The target was Hsp20.1, a small heat shock protein from flowering plants. Its site combined an exposed β-strand edge, the loops beside it and a hydrophobic helix near the N-terminus.

Target sequence: MALIPQLLESIFQPLSLNDSSTSKFVNPRVDWKENEDAHVFKVDLPGLNKEEIKVEIEEGKVLQISGEIKGVDLNKEDQKKENETWRRVERPRGKFCRRFWLPENAKIDEVKASMENGVLTLTIPKQEIKKPEVKTIEIN

Starting minibinder: SPPEYEIEELPDGGARVRFTDAFYAARKDHRLKYVDYTFDANGRLVETARFETNKKGVESEYIFIFDQ

The binder's fifth strand paired with the target's backbone from Arg93 to Trp101, while its first three strands covered the target's helical residues Ile4, Leu7, Leu8, Ile11 and Phe12. All structures were computed, and each effect came from comparing predictions, with nothing measured. Each step mutated the parent, meaning the best binder so far.

Step 1 combined Ala15→Thr and Glu59→Val. Ala15 had grazed the target's Ile4, and Glu59 had shared a backbone hydrogen bond with its Trp101. My read on the prediction was a probable large loss in affinity. The variant could not be placed reliably on the target, so the contacts offered no explanation.

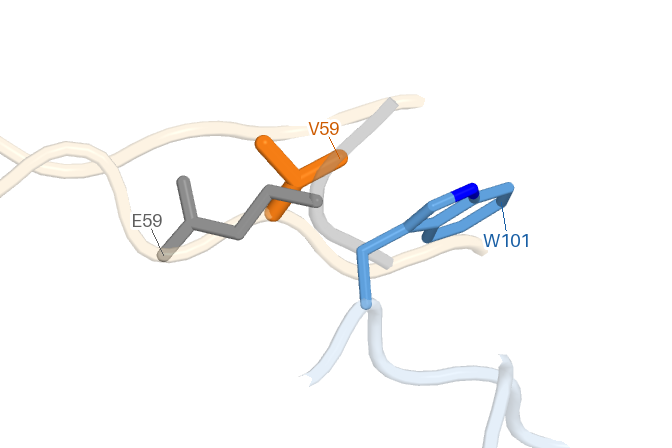
Glu59→Val beside target Trp101, with the old side chain gray, the new one orange and the target blue. Dashes in these pictures mark polar contacts in a single prediction; the text follows the consensus of the predictions, so the two can differ.

Step 2 made Glu61→Phe and Phe64→Leu. Glu61 had formed a salt bridge with target Arg99, while Phe64 had nestled among target Val26, Ile69 and Pro92 through Phe96. In this variant, predicted recognition of the target was far poorer. No dependable complex emerged; removing either the charge pair or the embedded ring could have been responsible.

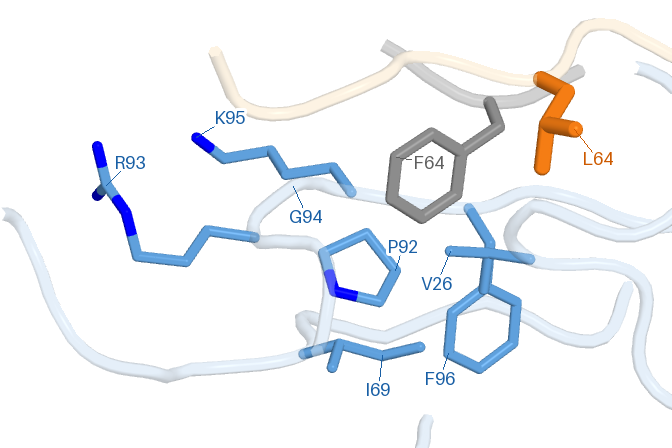
Phe64→Leu laid onto the parent's pose, among target Val26, Ile69 and Pro92 through Phe96.

Step 3 paired Leu45→Met, in a loop without lasting target contact, with Phe64→Ile in that same pocket. After these mutations, the binder was expected to show a large loss in affinity. Its placement was uncertain, perhaps because a branched side chain could not replace a broad, flat ring.

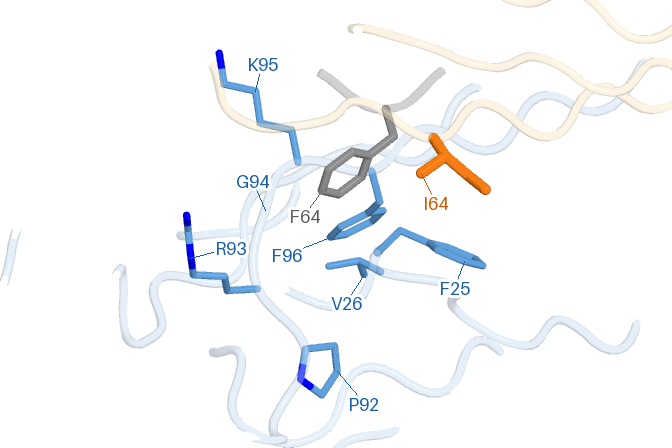
Phe64→Ile with target Phe25, Val26 and Pro92 through Phe96.

Step 4 introduced Arg50→Val and Glu59→His, where the old residues had met target Asn27 and the Trp101 backbone, respectively. With both, the modelled complex seemed more loosely bound. His59 kept the backbone bond and leaned on Trp101, but Val50 lost touch with the target. The binder also shifted, and its Tyr62 lost a hydrogen bond to target Val26, which may have contributed.

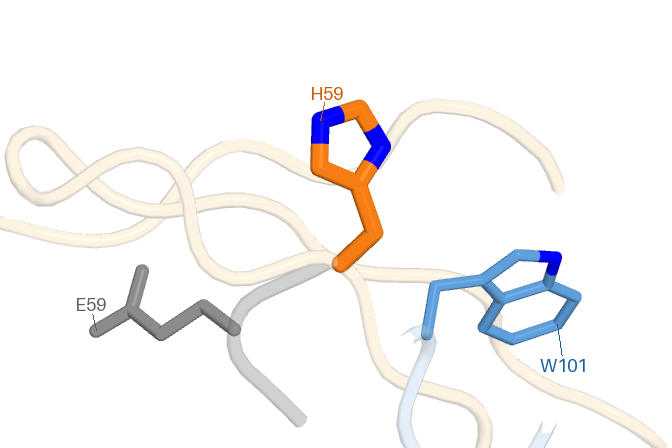
Glu59→His at target Trp101, with the parent laid onto the new pose.

Step 5 tried Leu45→Ile, away from steady contact, and Ile65→Asn, where the backbone had paired with target Lys95. I read the prediction as a probable steep drop in affinity. No trustworthy arrangement was found. Asparagine favors strands less than isoleucine does, so it may have unsettled the pairing edge.

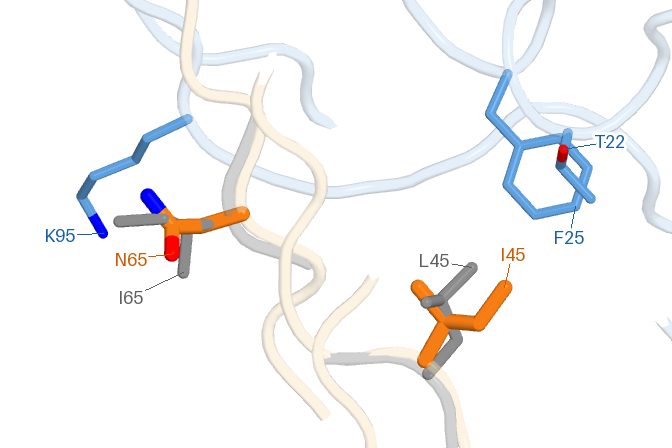
Ile65→Asn and Leu45→Ile laid onto the parent's pose, with target Thr22, Phe25 and Lys95.

Step 6 made Glu59→Arg and Ser60→Glu, at residues that had bonded to target Trp101 and rested on target Phe100, respectively. Predicted recognition was poorer. Arg59 lay against Trp101 and Glu60 gained a salt bridge to target Arg98, yet the binder shifted and its Tyr62 again lost the bond to target Val26. The new charge pair apparently did not make up for the rearrangement.

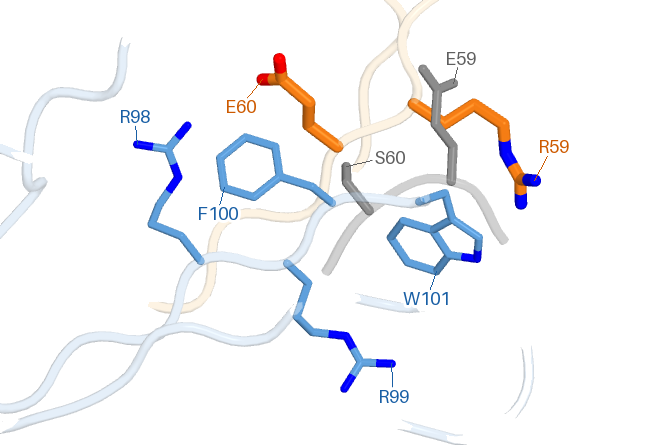
Ser60→Glu and Glu59→Arg opposite target Arg98 through Trp101.

Step 7 joined Asp40→Leu, in a loop with no persistent target partner, to Glu59→Gln opposite target Trp101. Afterward, the binder was expected to fall far below the parent in affinity. It had no reliable docking position, leaving the cause unresolved.

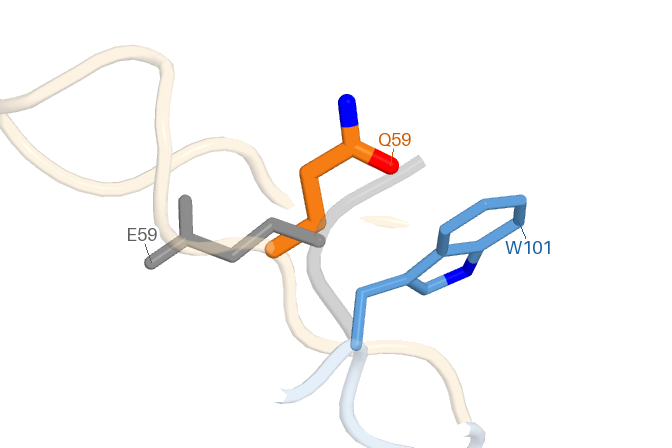
Glu59→Gln next to target Trp101.

Step 8 brought Val58→Tyr and Glu59→Pro. Val58 had rested against target Trp101, whose backbone Glu59 had bonded. With this pair, the modelled complex seemed more tightly bound, and the variant became the parent. Tyr58 reached target Trp32 and Pro103, while Pro59 and the binder's Phe51 settled against Trp101. The backbone bond survived, as proline can still accept one through its carbonyl. Broader aromatic contact or a stiffer strand may have helped, though neither mutation was tested alone.

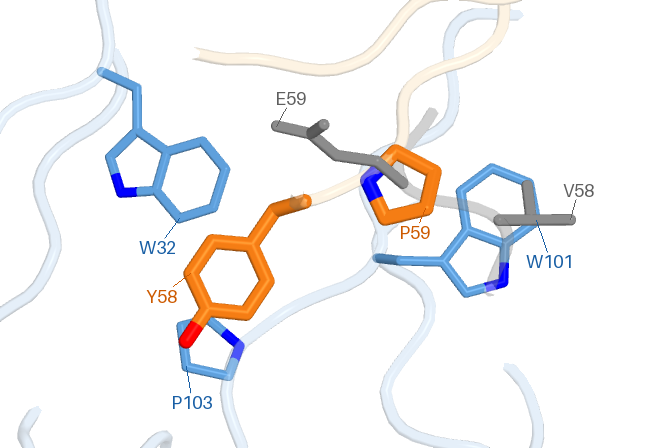
Glu59→Pro and Val58→Tyr with target Trp32, Trp101 and Pro103.

Step 9 tested Tyr5→Ile and Ala15→Trp. Tyr5 had covered target Phe12, and Ala15 had brushed target Ile4 and Leu7. My read was probably no real difference in predicted affinity, so the parent stayed. Trp15 engaged target Leu7 and Ile11, but Ile5 disengaged, and the binder's Phe19 and Phe39 lost some helix contact. Gains and losses plausibly cancelled.

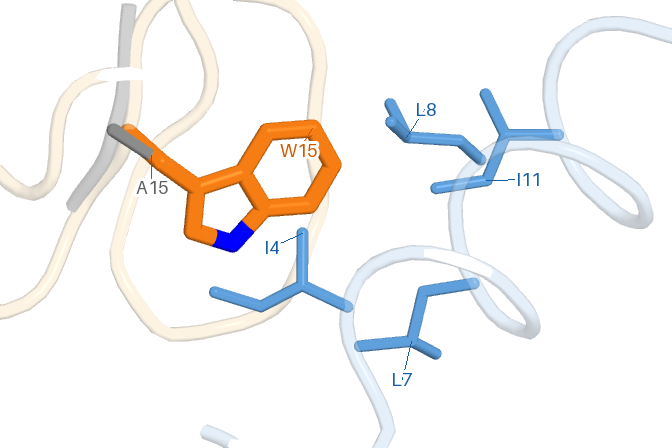
Ala15→Trp beside target Ile4, Leu7, Leu8 and Ile11.

Step 10 combined Tyr5→Leu, at the contact with target Phe12, and Arg50→Lys, where arginine had skimmed target Thr22, Ser23 and Asn27. Computed recognition was far poorer. No credible complex formed, and the old contacts did not explain so large an effect.

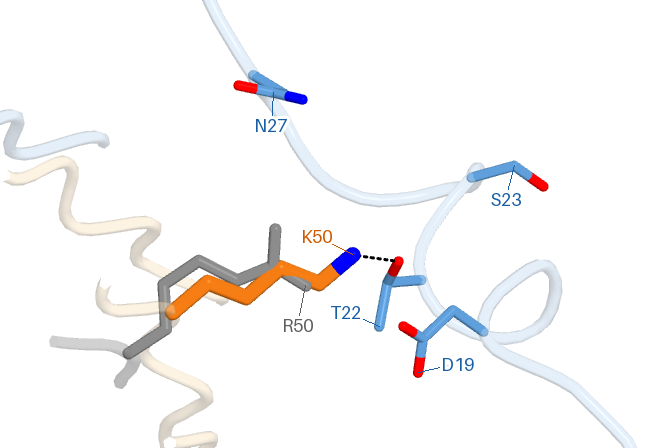
Arg50→Lys near target Asp19, Thr22, Ser23 and Asn27.

Step 11 made Asn54→Trp and Glu61→Tyr. Asn54 had only just reached target Trp32, whereas Glu61 had paired with target Arg99 and touched Trp101. After the change, a large loss in affinity was predicted. The binder's position was unresolved; the missing negative charge or the added bulk might have been the cause.

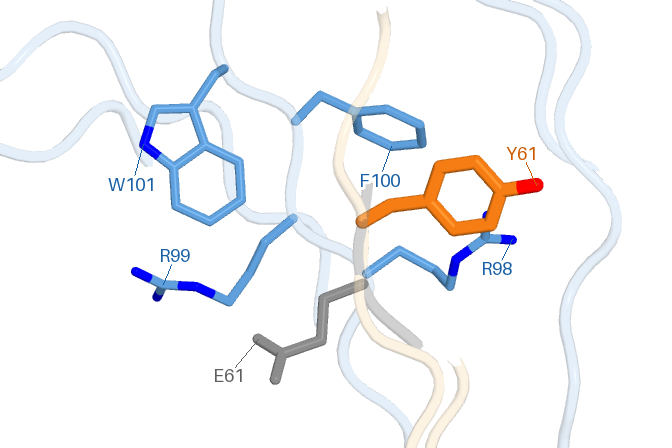
Glu61→Tyr opposite target Arg98 through Trp101.

Step 12 introduced Ala15→Ser, at the fringe of target Ile4 and Leu7, and Glu61→Asp, at the salt bridge to target Arg99. The modelled complex seemed much more loosely bound. It lacked a dependable geometry, and since aspartate kept the charge, charge loss could not be the reason.

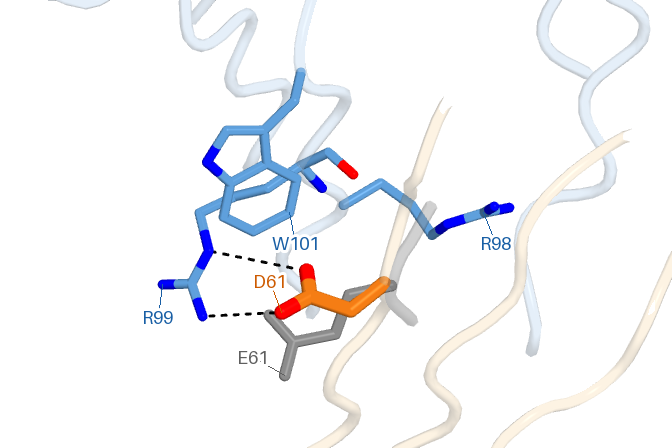
Glu61→Asp with target Arg98, Arg99 and Trp101.

Step 13 paired Tyr62→Ser with Phe66→Tyr. Tyr62 had hydrogen-bonded to the target's Val26 backbone and pressed against its Asn27, Pro28, Phe96 and Arg98; Phe66 had grazed its Arg93 and Gly94. Predicted recognition was far better, and this variant became the parent. Ser62 hydrogen-bonded to Arg98 and touched target Phe25 and Asn27, while Tyr66 remained peripheral. The binder's Arg50 now met Phe25, and its Phe64 met Asn27. A smaller residue at 62 may have let the target loop settle closer, although a contribution from Tyr66 could not be excluded.

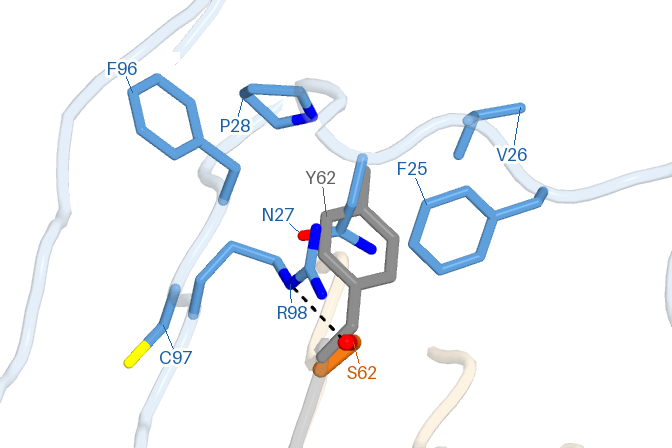
Tyr62→Ser among target Phe25 through Pro28 and Phe96 through Arg98.

Step 14 tried Phe39→Tyr and Asp67→Leu. Phe39 had covered target Leu7 and Ile11; Asp67 had formed a salt bridge with target Arg93, close to the target's acidic Glu68 and Asp73. I read the prediction as a probable large loss in affinity. Tyr39 kept its partners and Leu67 kept a backbone bond to Arg93, but the salt bridge vanished and other helix contacts thinned. Those losses may have outweighed any relief from charge repulsion.

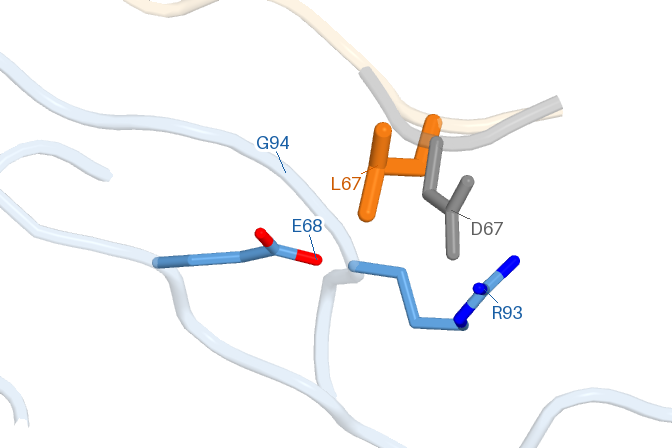
Asp67→Leu beside target Glu68, Arg93 and Gly94.

Step 15 made Ser62→Ala and Ile63→Thr. Ser62 had hydrogen-bonded to target Arg98, and Ile63 to the backbone of target Cys97. Predicted recognition was intact but no better, so the parent stayed. Ala62 retained serine's neighbors without its hydrogen bond, while Thr63 kept the strand pairing and added a bond to target Asn27. Small size at 62 perhaps mattered more than the hydroxyl, unless Thr63 compensated.

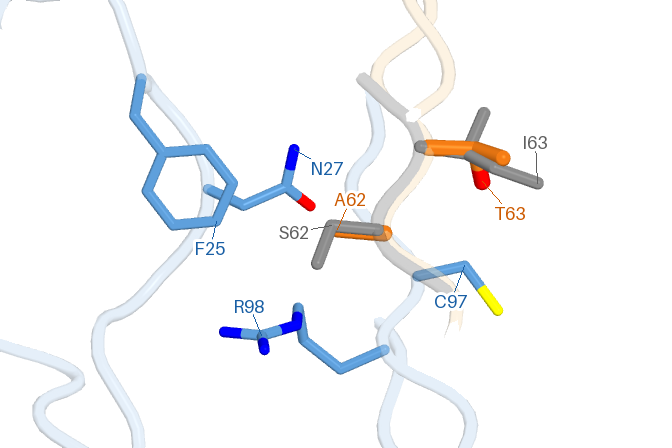
Ser62→Ala and Ile63→Thr with target Phe25, Asn27, Cys97 and Arg98.

Step 16 combined Arg50→Met and Phe64→Val. Arg50 had lain on target Phe25, and Phe64 had spanned target Val26, Asn27 and Pro92 through Phe96. Afterward, expected affinity was far below the parent's. Met50 made no lasting contact, Val64 reached only Val26 and Asn27, and the binder's Ser62 lost its hydrogen bond. Valine was probably too short to fill the pocket, though Met50 may have shared the blame.

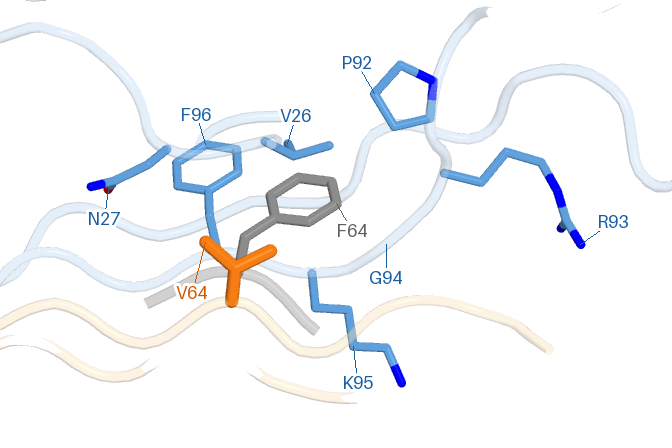
Phe64→Val among target Val26, Asn27 and Pro92 through Phe96.

Step 17 introduced Ile7→Leu and Arg50→Lys. Ile7 had touched target Ile4 and Leu8, and Arg50 target Phe25. The modelled complex seemed about as tightly bound, and the parent was retained. Leu7 kept Ile4 and Lys50 kept Phe25, suggesting that similar side chains could serve. This cast some suspicion on Tyr5→Leu in step 10, although that parent had differed.

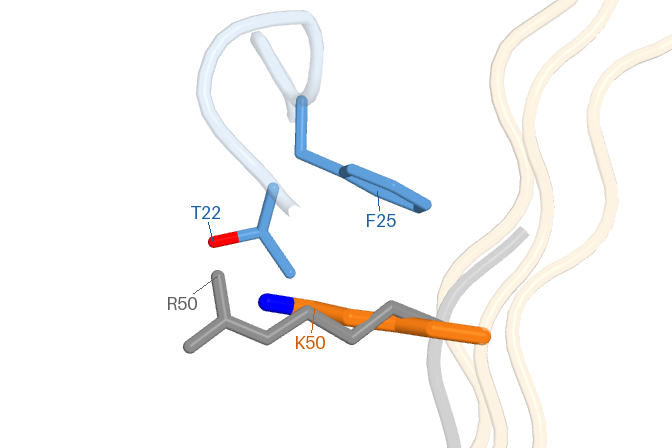
Arg50→Lys beside target Thr22 and Phe25.

Step 18 tested Phe19→Trp and Glu61→Asp. Phe19 had sat against target Ile11 and Phe12, and Glu61 against target Arg99 and Trp101. My read was a probable loss in predicted affinity. Asp61 preserved the salt bridge, but Trp19 moved to target Leu15, and the binder's Phe51 and Tyr58 lost target Trp101 and Trp32, respectively. Disturbed hydrophobic packing seemed the likelier cause.

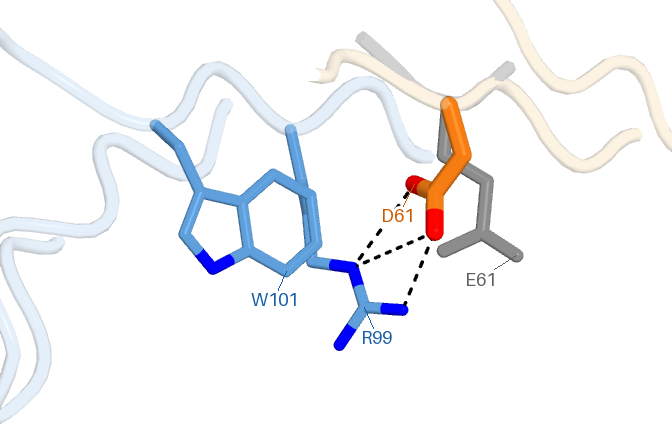
Glu61→Asp with target Arg99 and Trp101.

Step 19 made Tyr58→Ile and Phe64→Tyr. Tyr58 had contacted target Trp32 and Pro103, while Phe64 had filled the pocket beside target Val26 and Phe96. Predicted recognition was far poorer. The binder found no convincing placement, perhaps because the pocket could not accommodate a hydroxyl or because isoleucine lacked tyrosine's reach.

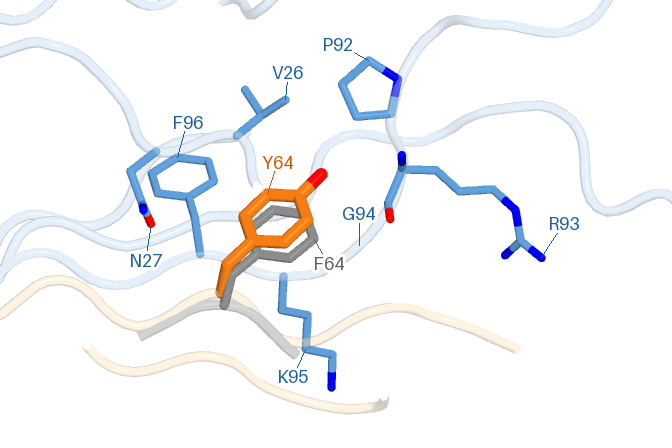
Phe64→Tyr among target Val26, Asn27 and Pro92 through Phe96.

The best design was the variant from step 13, carrying Val58→Tyr, Glu59→Pro, Tyr62→Ser and Phe66→Tyr. It was predicted to bind far better than the start, with a confidently modelled interface.

Final sequence: SPPEYEIEELPDGGARVRFTDAFYAARKDHRLKYVDYTFDANGRLVETARFETNKKGYPSESIFIYDQ

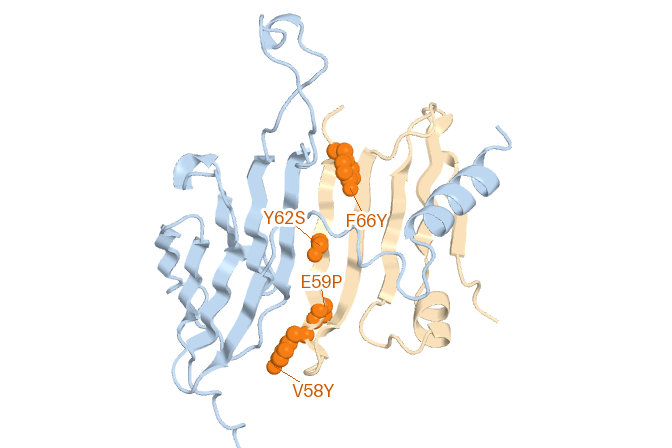
The whole final complex, with the target pale blue, the binder pale orange and side chains that differ from the start as orange spheres.

Overall, the predictions favored a binder strand whose backbone at positions 59, 61, 63, 65 and 67 paired with the target's edge. Along it, they preferred Tyr58 with Pro59 near target Trp32 and Trp101, a small residue at 62, phenylalanine at 64, and acidic residues at 61 and 67 facing target Arg99 and Arg93. Nearby, they favored arginine or lysine at 50 against target Phe25, and a largely hydrophobic face of binder Ile7, Val17, Phe19, Tyr37 and Phe39 over the target helix.

Because mutations came in pairs, the cautions were inferences. Every variant that replaced Phe64 fared far worse in the predictions, and every one that replaced Glu61 lost ground. The predictions also argued against asparagine at 65, leucine at 67 and a larger ring at 19.